The target is a bacterial four helix bundle protein.

Target sequence: MATIKEFEDLEMWQDTRLFCNKIYIHVKDIKDYSFKDQIQRASVSIMNNIAEGFERSSDADFCKFLVIAKSSAGEVRSMLYLAGDFSYITIEKRDELIQDCKKIAIKIKKLITYLQSNIKTIKH

Starting binder sequence: TPIALTFRLALIFYLIQSPRMARRFDAVALRFLAEGPTPETVRDLIDVLEEVKNYIAPEYRPDAEAIIAFLRQ

The predicted pose of the binder on its target:
Amino acid sequence: MATIKEFEDLEMWQDTRLFCNKIYIHVKDIKDYSFKDQIQRASVSIMNNIAEGFERSSDADFCKFLVIAKSSAGEVRSMLYLAGDFSYITIEKRDELIQDCKKIAIKIKKLITYLQSNIKTIKH
Amino acid sequence: TPIALTFRLALIFYLIQSPRMARRFDAVALRFLAEGPTPETVRDLIDVLEEVKNYIAPEYRPDAEAIIAFLRQ
Repeated sequence: MATIKEFEDLEMWQDTRLFCNKIYIHVKDIKDYSFKDQIQRASVSIMNNIAEGFERSSDADFCKFLVIAKSSAGEVRSMLYLAGDFSYITIEKRDELIQDCKKIAIKIKKLITYLQSNIKTIKH
Repeated sequence: TPIALTFRLALIFYLIQSPRMARRFDAVALRFLAEGPTPETVRDLIDVLEEVKNYIAPEYRPDAEAIIAFLRQ
């Protein structure tokens, strides 16, 4: 991996961008506009909170945004079960998107853990 | 410990294809981050990164090597 200078260099941000595209593609024809709007906004919130946190000057602030991003990933995953229940997407596609969402959350959680460990060492 | 190194270590953890090796890497990486760079924590981190190369896909081995090179300077 090359040097990380900008949030676009972060694999986890790239993964969330791709995930947002998948969400938009698969909910495009849903006529439940409230549901569609909510899941789309939650998915974009994952991506944007990673980017916004990266732009902060401290690891502690970055962690705060990463916690929000992880929470938004949980929201999308929760809504995907309803998307399947309501037959808005096939169960096969639902399961694929749930796995993508879980992988994103795992990466966010690991980074939070590592940043929190580093914060304790440096800031004392 | 620079933010870039912290990101790279978290990325390596994700790439490890063995749960046992991932836990071992995690323990060493967390100690390094918590205690900072000492001769012992740097040596231990380099040693575990050398082993990890056997448990990540070949296309990602340069990522581990880049960290090792950084730690040795």

All structures and effects described here come from a structure prediction model rather than from measurement, and real binding may differ.

The first candidate carries R8Y, in helix 1 of the binder, and its predicted affinity is lower than that of the starting sequence. Binder Arg8 only grazes target Met1, Ala2 and Thr3, yet with tyrosine in its place the binder cannot be placed reliably on the target. Such light contacts do not explain the loss, although the missing positive charge may matter. The starting design remains the parent sequence, the best so far and the one to which the next mutation is applied.

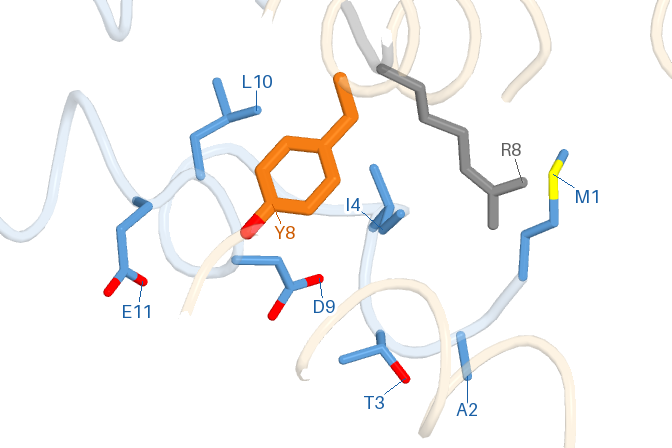
R8Y near target Met1, Ala2 and Thr3, with the old side chain in gray, the new one in orange and target residues in blue. The close-ups each come from a single predicted structure, whose polar contacts are dashed; the text goes by what most predictions agree on, which may be fewer bonds.

With L33H, in helix 2, predicted binding is reduced. Binder Leu33 rests against target Tyr114, Ser117 and Asn118 and makes a backbone hydrogen bond to Thr121, whereas the histidine candidate has no dependable binding position. A flat, polar imidazole is probably a poor substitute for the aliphatic surface that leucine offers this target helix.

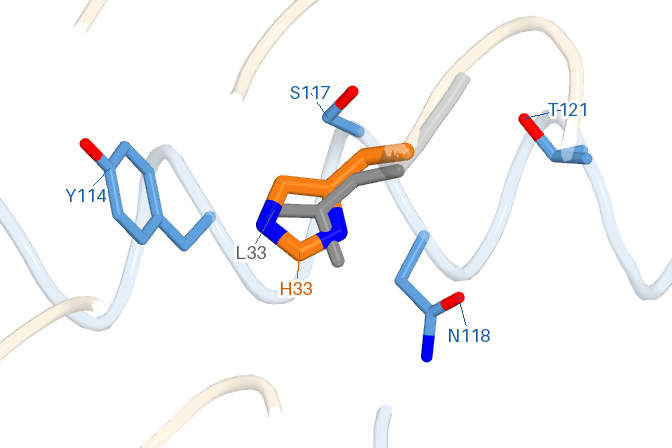
L33H laid onto the parent's pose, beside target Tyr114, Ser117, Asn118 and Thr121.

The neighboring mutation, A34L, gives a candidate predicted to bind worse. Binder Ala34 engages target Thr121 through a backbone hydrogen bond, which needs no large side chain. With leucine the arrangement of the complex becomes uncertain, perhaps because the added bulk is awkward at the end of helix 2.

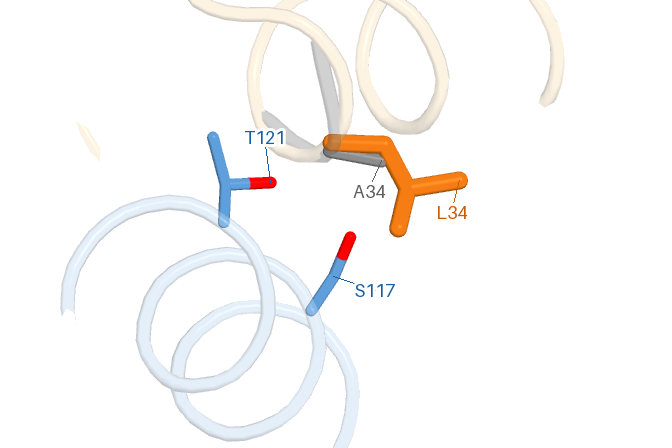
A34L laid onto the parent's pose, with target Ser117 and Thr121.

F7I, in helix 1, improves predicted binding. Binder Phe7 lies in a hydrophobic patch formed by target Ile4, Leu10, Phe54, Phe62 and Leu111, and of these Ile7 keeps only Ile4 and Leu10. Elsewhere, however, binder Ile3 now meets target Leu115, and binder Arg8 settles against target Met1. The smaller side chain may let the whole helix seat better, which shows why a residue should not be judged by its own contacts alone. F7I is carried into the parent sequence.

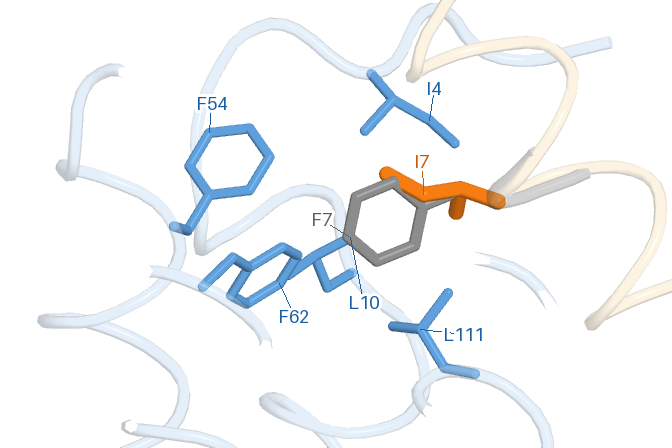
F7I among target Ile4, Leu10, Phe54, Phe62 and Leu111.

For R8Q, predicted affinity is much lower than that of the new parent sequence. Binder Arg8 lies against target Met1, but the glutamine candidate yields no trustworthy pose. Glutamine is polar and can donate hydrogen bonds, so polarity alone seems insufficient here. What it lacks is arginine's reach and charge.

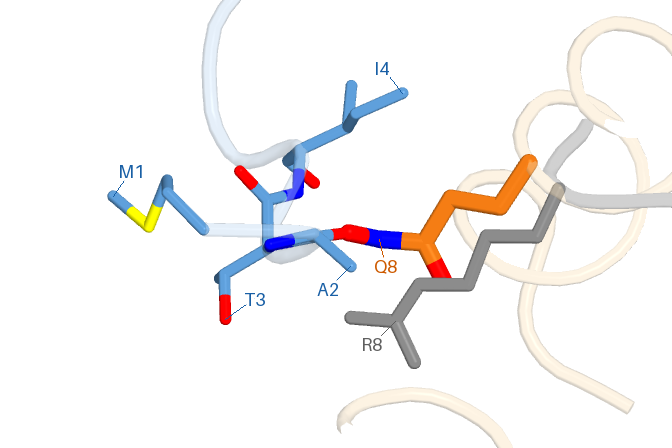
R8Q beside target Met1, Ala2, Thr3 and Ile4.

The D26Y candidate, altered in helix 2, is predicted to bind far worse. Binder Asp26 forms a salt bridge with target Lys110 and a hydrogen bond to target Tyr114. A large, neutral tyrosine cannot reproduce the charge pairing, and the model no longer settles on a binding position. The short carboxylate probably helps to fix helix 2 against the target.

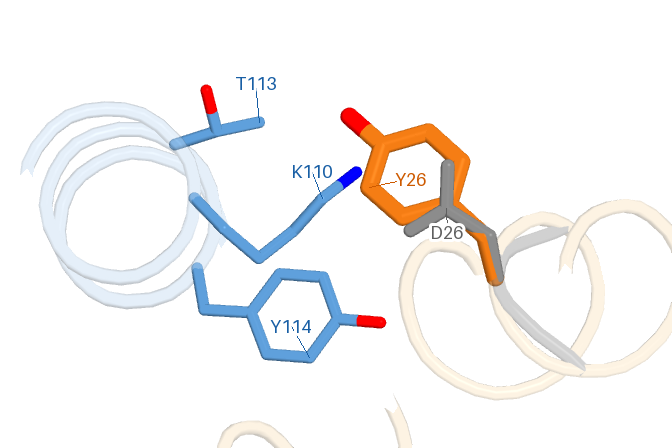
D26Y superimposed on the parent's pose, with target Lys110, Thr113 and Tyr114.

Predicted binding is sharply reduced by L30Q, one turn farther along helix 2. Binder Leu30 presses against target Tyr114, and with glutamine the docking becomes unreliable. The two side chains are similar in size, so the likely cause is a polar amide where the tyrosine ring favors a nonpolar partner.

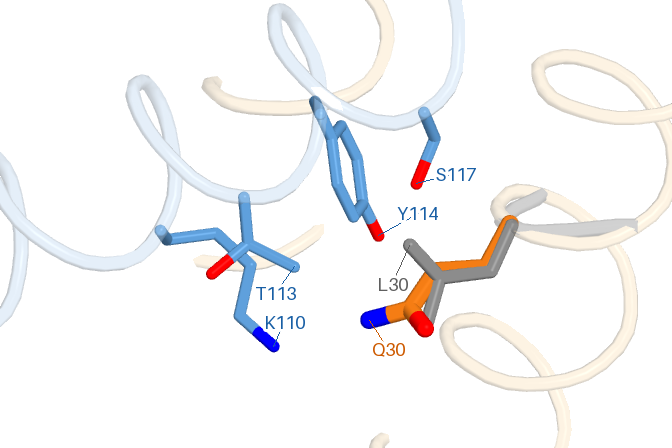
L30Q superimposed on the parent's pose, with target Lys110, Thr113, Tyr114 and Ser117.

L9Y, in helix 1, lowers predicted affinity greatly. Binder Leu9 is another partner of target Tyr114, and the mutated binder cannot be positioned with confidence. Aromatic rings can stack favorably, but only when space and orientation allow, and a second tyrosine may simply crowd this site.

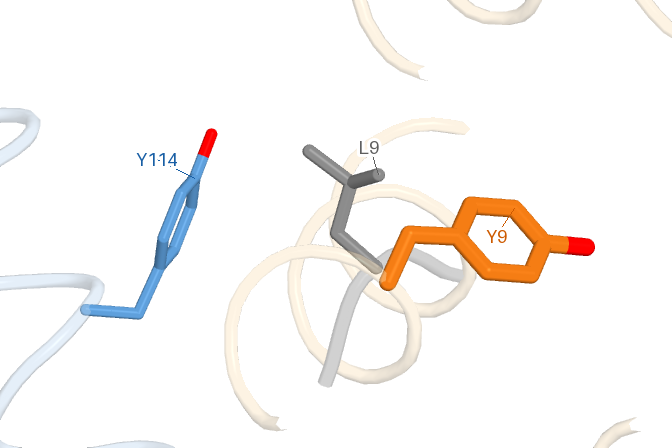
L9Y next to target Tyr114.

A candidate bearing R8F is predicted to bind much worse. In the parent sequence, binder Arg8 touches target Met1, while phenylalanine leaves no well-defined complex. A hydrophobic ring might seem a good match for methionine, but it apparently cannot stand in for a flexible, charged side chain.

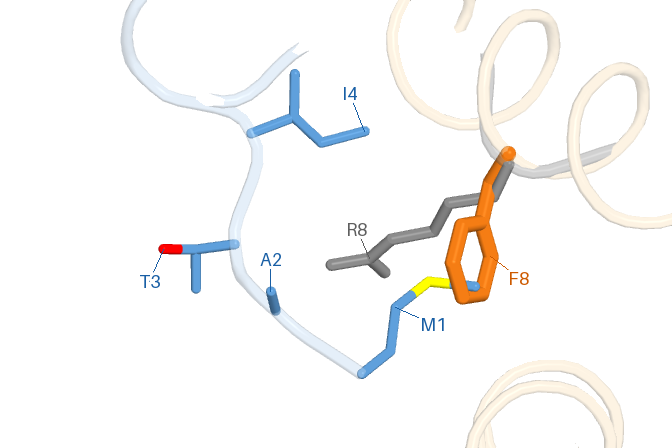
R8F laid onto the parent's pose, near target Met1, Ala2, Thr3 and Ile4.

With F13S, in helix 1, predicted affinity is much higher. Binder Phe13 merely leans on target Lys110, whereas Ser13 forms a hydrogen bond to that lysine and fits against both it and target Tyr114. The change also spreads. Binder Thr6 gains a hydrogen bond to target Asn118, and binder Asp26 and Leu30 gain packing against target Tyr114 and Thr113, respectively. In exchange, binder Thr1 loses its backbone hydrogen bond to target Asn118, and binder Ile3 leaves target Leu115. A small hydroxyl side chain plausibly suits the lysine better than a bulky ring and lets both binder helices close around the target helix. The parent sequence becomes F7I/F13S.

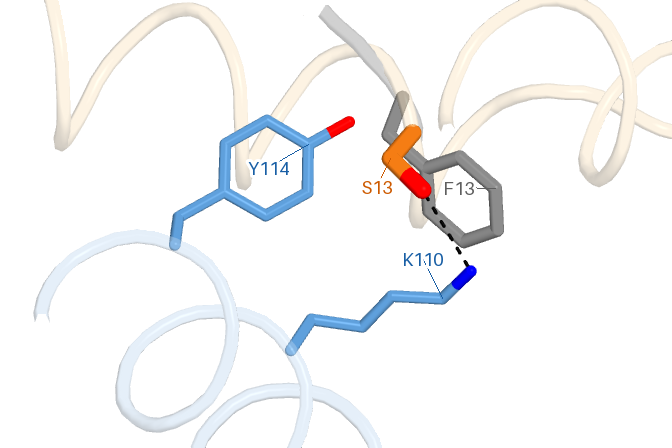
F13S with target Lys110 and Tyr114.

L9V reduces predicted binding by a wide margin. Binder Val9 still touches target Tyr114, as Leu9 does, but binder Asp26 loses its packing against that ring and binder Arg8 loses target Ile4. Valine is shorter than leucine, branched at the beta carbon and less favorable in a helix, any of which could loosen the fit. Since tyrosine also fares badly, position 9 appears to need leucine's particular size and shape.

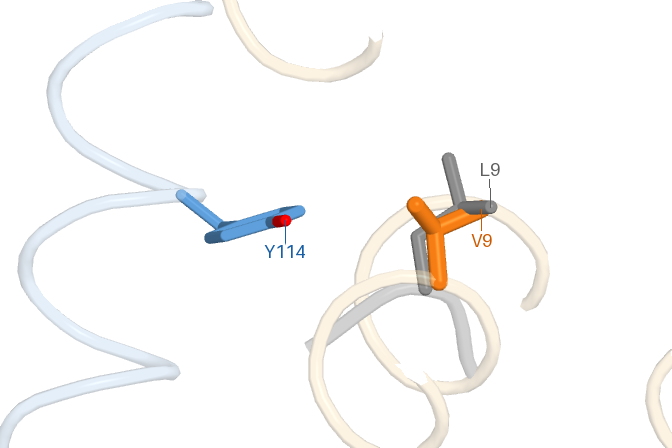
L9V next to target Tyr114.

The candidate with Y14Q, in helix 1, is predicted to bind far worse. Binder Tyr14 lies across target Ile106 and Lys107. Gln14 stays against Lys107 and adds a hydrogen bond to its backbone, but it gives up Ile106, and the binder shifts on the target. Binder Ile7 moves from target Ile4 and Leu10 to Phe62, binder Leu11 takes over the vacated pair, and binder Arg8 parts from target Met1. The broad tyrosine ring may hold helix 1 in register, a role that the new hydrogen bond does not seem to fill.

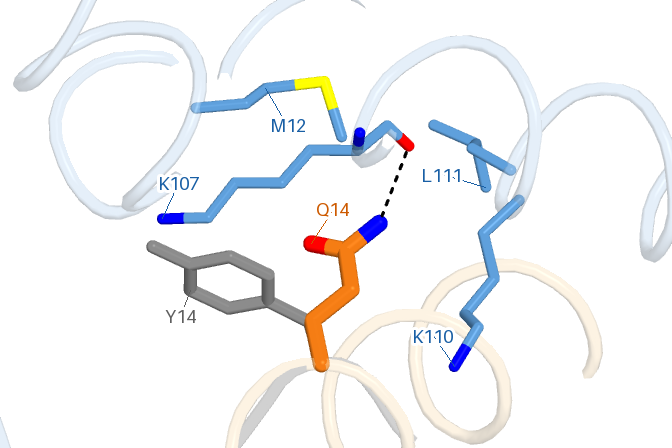
Y14Q with the parent binder laid onto the candidate's pose, near target Met12, Lys107, Lys110 and Leu111.

Predicted affinity is lower with I67F, in helix 4. Binder Ile67 scarcely reaches target Met1, and Phe67 makes fuller contact with it. However, the hydrogen bond from binder Thr6 to target Asn118 disappears, as does the packing of binder Arg8 on target Ile4 and of binder Leu30 on target Thr113. A gain at the edge of the interface seems to come at the cost of the fit elsewhere.

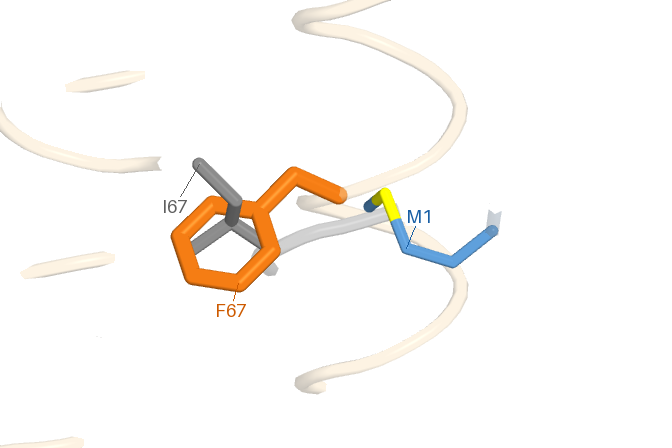
I67F beside target Met1.

R8F, now applied to the F7I/F13S parent sequence, reduces predicted binding. Here binder Arg8 lies along target Met1, Ala2 and Ile4 and donates a hydrogen bond to the Ala2 backbone. Phe8 keeps the packing but has neither the hydrogen bond nor the charge, which suggests that covering these residues is not enough. The penalty is milder than before, possibly because the interface with Ser13 better withstands a poor substitution.

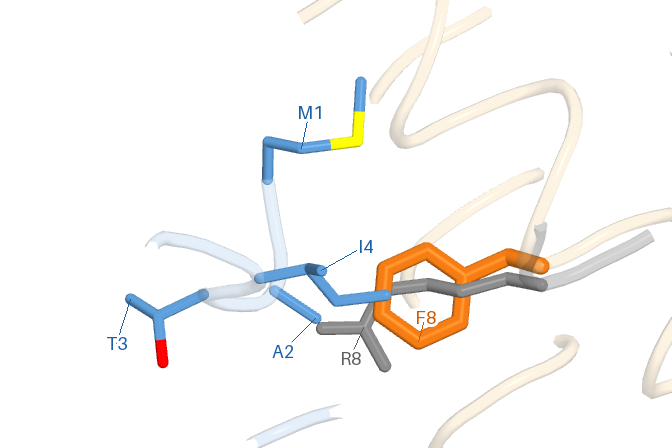
R8F in the F7I/F13S binder, with target Met1, Ala2, Thr3 and Ile4.

The I3R candidate, mutated near the start of helix 1, is predicted to bind better. Binder Ile3 makes only glancing contact with target Asp59, Phe62 and Leu115. Arg3 forms a salt bridge with Asp59, rests against Phe62 and donates hydrogen bonds to the backbone of target Phe54, Arg56 and Ser58. Where a helix gives way to a loop, as the target's does here, backbone carbonyls are often free to accept hydrogen bonds. Together with the nearby carboxylate, they probably make a good site for a guanidinium group. The parent sequence is now I3R/F7I/F13S.

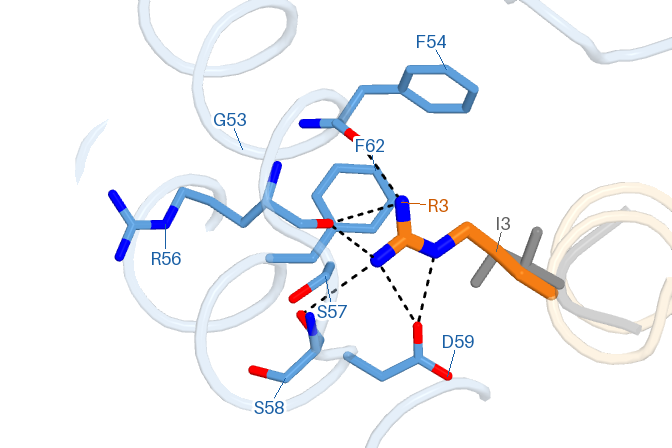
I3R with target Phe54, Arg56, Ser58, Asp59 and Phe62.

A29V, in helix 2, leaves predicted binding essentially unchanged. Both alanine and valine contact target Tyr114. Binder Ile7 gains target Phe54 and binder Tyr14 gains target Lys110, but these additions bring no clear benefit. The position seems to tolerate a slightly larger nonpolar side chain, and the parent sequence keeps Ala29.

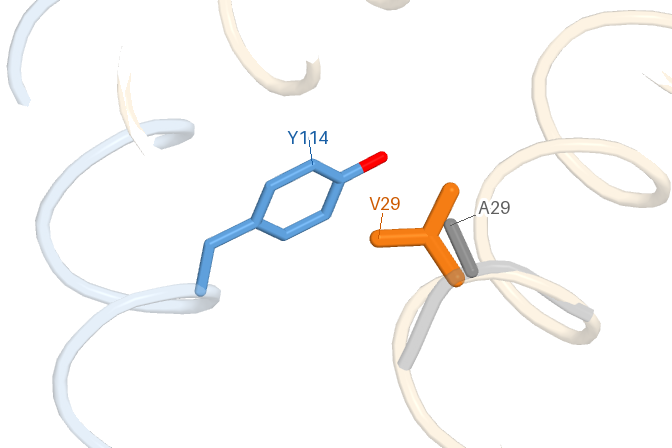
A29V next to target Tyr114.

With R8K, predicted affinity is about the same. Binder Lys8 lies against target Met1 and Ile4, as Arg8 does, but lacks the hydrogen bond to the backbone of target Ala2. That bond therefore looks dispensable. Since tyrosine, glutamine and phenylalanine all reduce predicted binding and lysine does not, the simplest inference is that position 8 needs a long, positively charged side chain. Arg8 is retained.

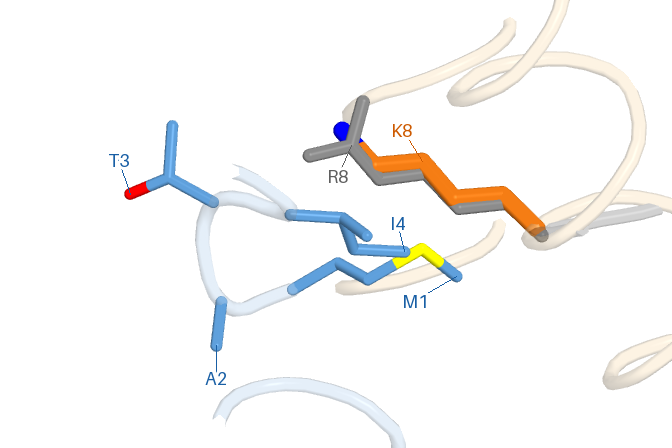
R8K beside target Met1, Ala2, Thr3 and Ile4.

The A66D candidate, altered in helix 4, is predicted to bind about as well as the parent sequence. Binder Asp66 touches target Met1 just as Ala66 does, and binder Ile7 picks up a contact with target Phe54. This peripheral site may leave the carboxylate exposed to solvent, where it neither helps nor hinders. The mutation is not carried forward.

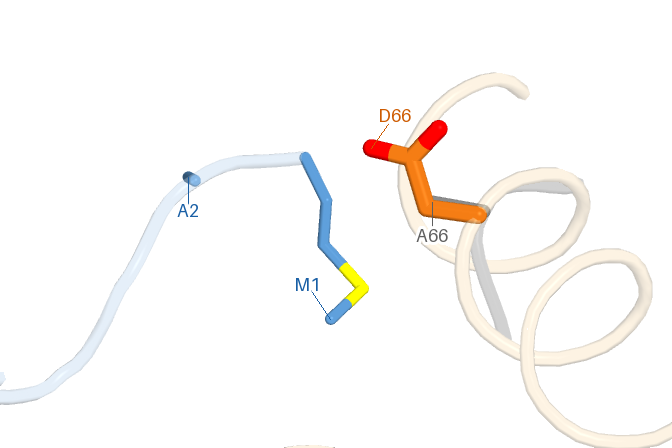
A66D near target Met1 and Ala2.

L11W, in helix 1, gives higher predicted affinity. Binder Leu11 hardly reaches target Glu11, whereas the larger Trp11 lies against it. Although glutamate ends in a charge, its methylene groups offer a surface on which an indole ring can rest, so the gain probably comes from bridging a gap that leucine leaves open. The mutation joins the parent sequence.

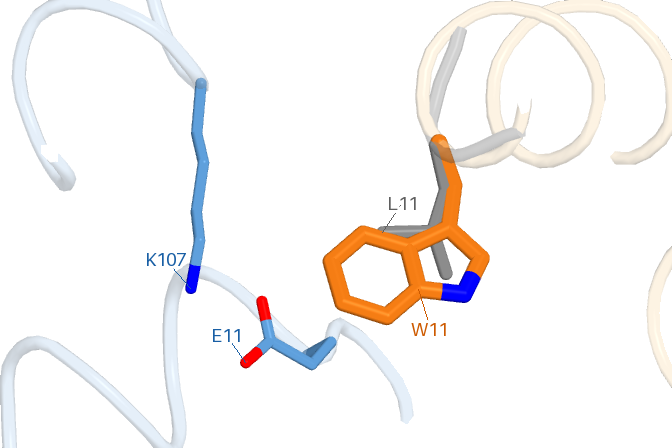
L11W with target Glu11 and Lys107.

The best candidate overall is I3R/F7I/L11W/F13S. It is predicted to bind far better than the starting sequence, and its interface is modelled with confidence.

Final binder sequence: TPRALTIRLAWISYLIQSPRMARRFDAVALRFLAEGPTPETVRDLIDVLEEVKNYIAPEYRPDAEAIIAFLRQ

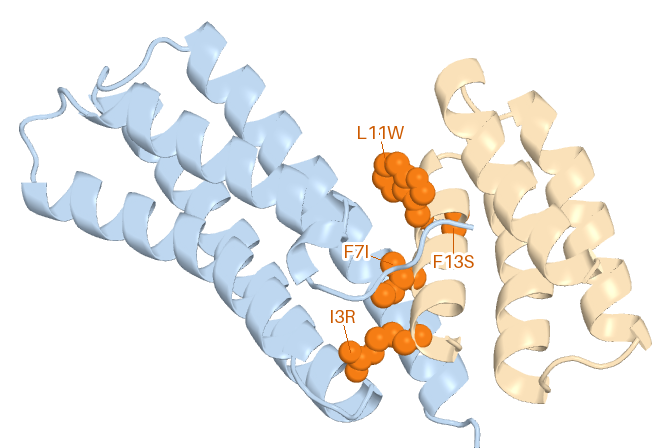
The whole final complex, with the target in pale blue, the binder in pale orange and the side chains that differ from the start as orange spheres.

The predictions favor a binder that surrounds target Tyr114 with closely fitting side chains and gives target Lys110 polar partners. Binder Thr6, Leu9, Ala10, Ala29, Leu30 and Leu33 line the tyrosine. Leucine is preferred to the alternatives tried at positions 9, 30 and 33, while position 29 accepts alanine or valine. Binder Ser13 and Asp26 engage both target residues, with a small hydroxyl side chain favored at the first position and a carboxylate at the second.

Along the rest of binder helix 1, the predictions favor arginine at position 3 for target Asp59 and the adjacent backbone, and a compact hydrophobic residue at position 7 for target Ile4, Leu10 and Leu111. Position 8 calls for arginine or lysine against the target's N-terminus. Large rings suit position 11, where tryptophan reaches target Glu11, and position 14, where tyrosine covers target Ile106 and Lys107.

The same predictions argue against aromatic rings at binder positions 7, 8, 9, 13, 26 and 67, and against a bulky leucine at position 34. They also disfavor shortening Leu9 or replacing Tyr14, Leu30 or Leu33 with more polar residues. A new local contact tends to improve predicted binding only when the rest of the interface stays well seated.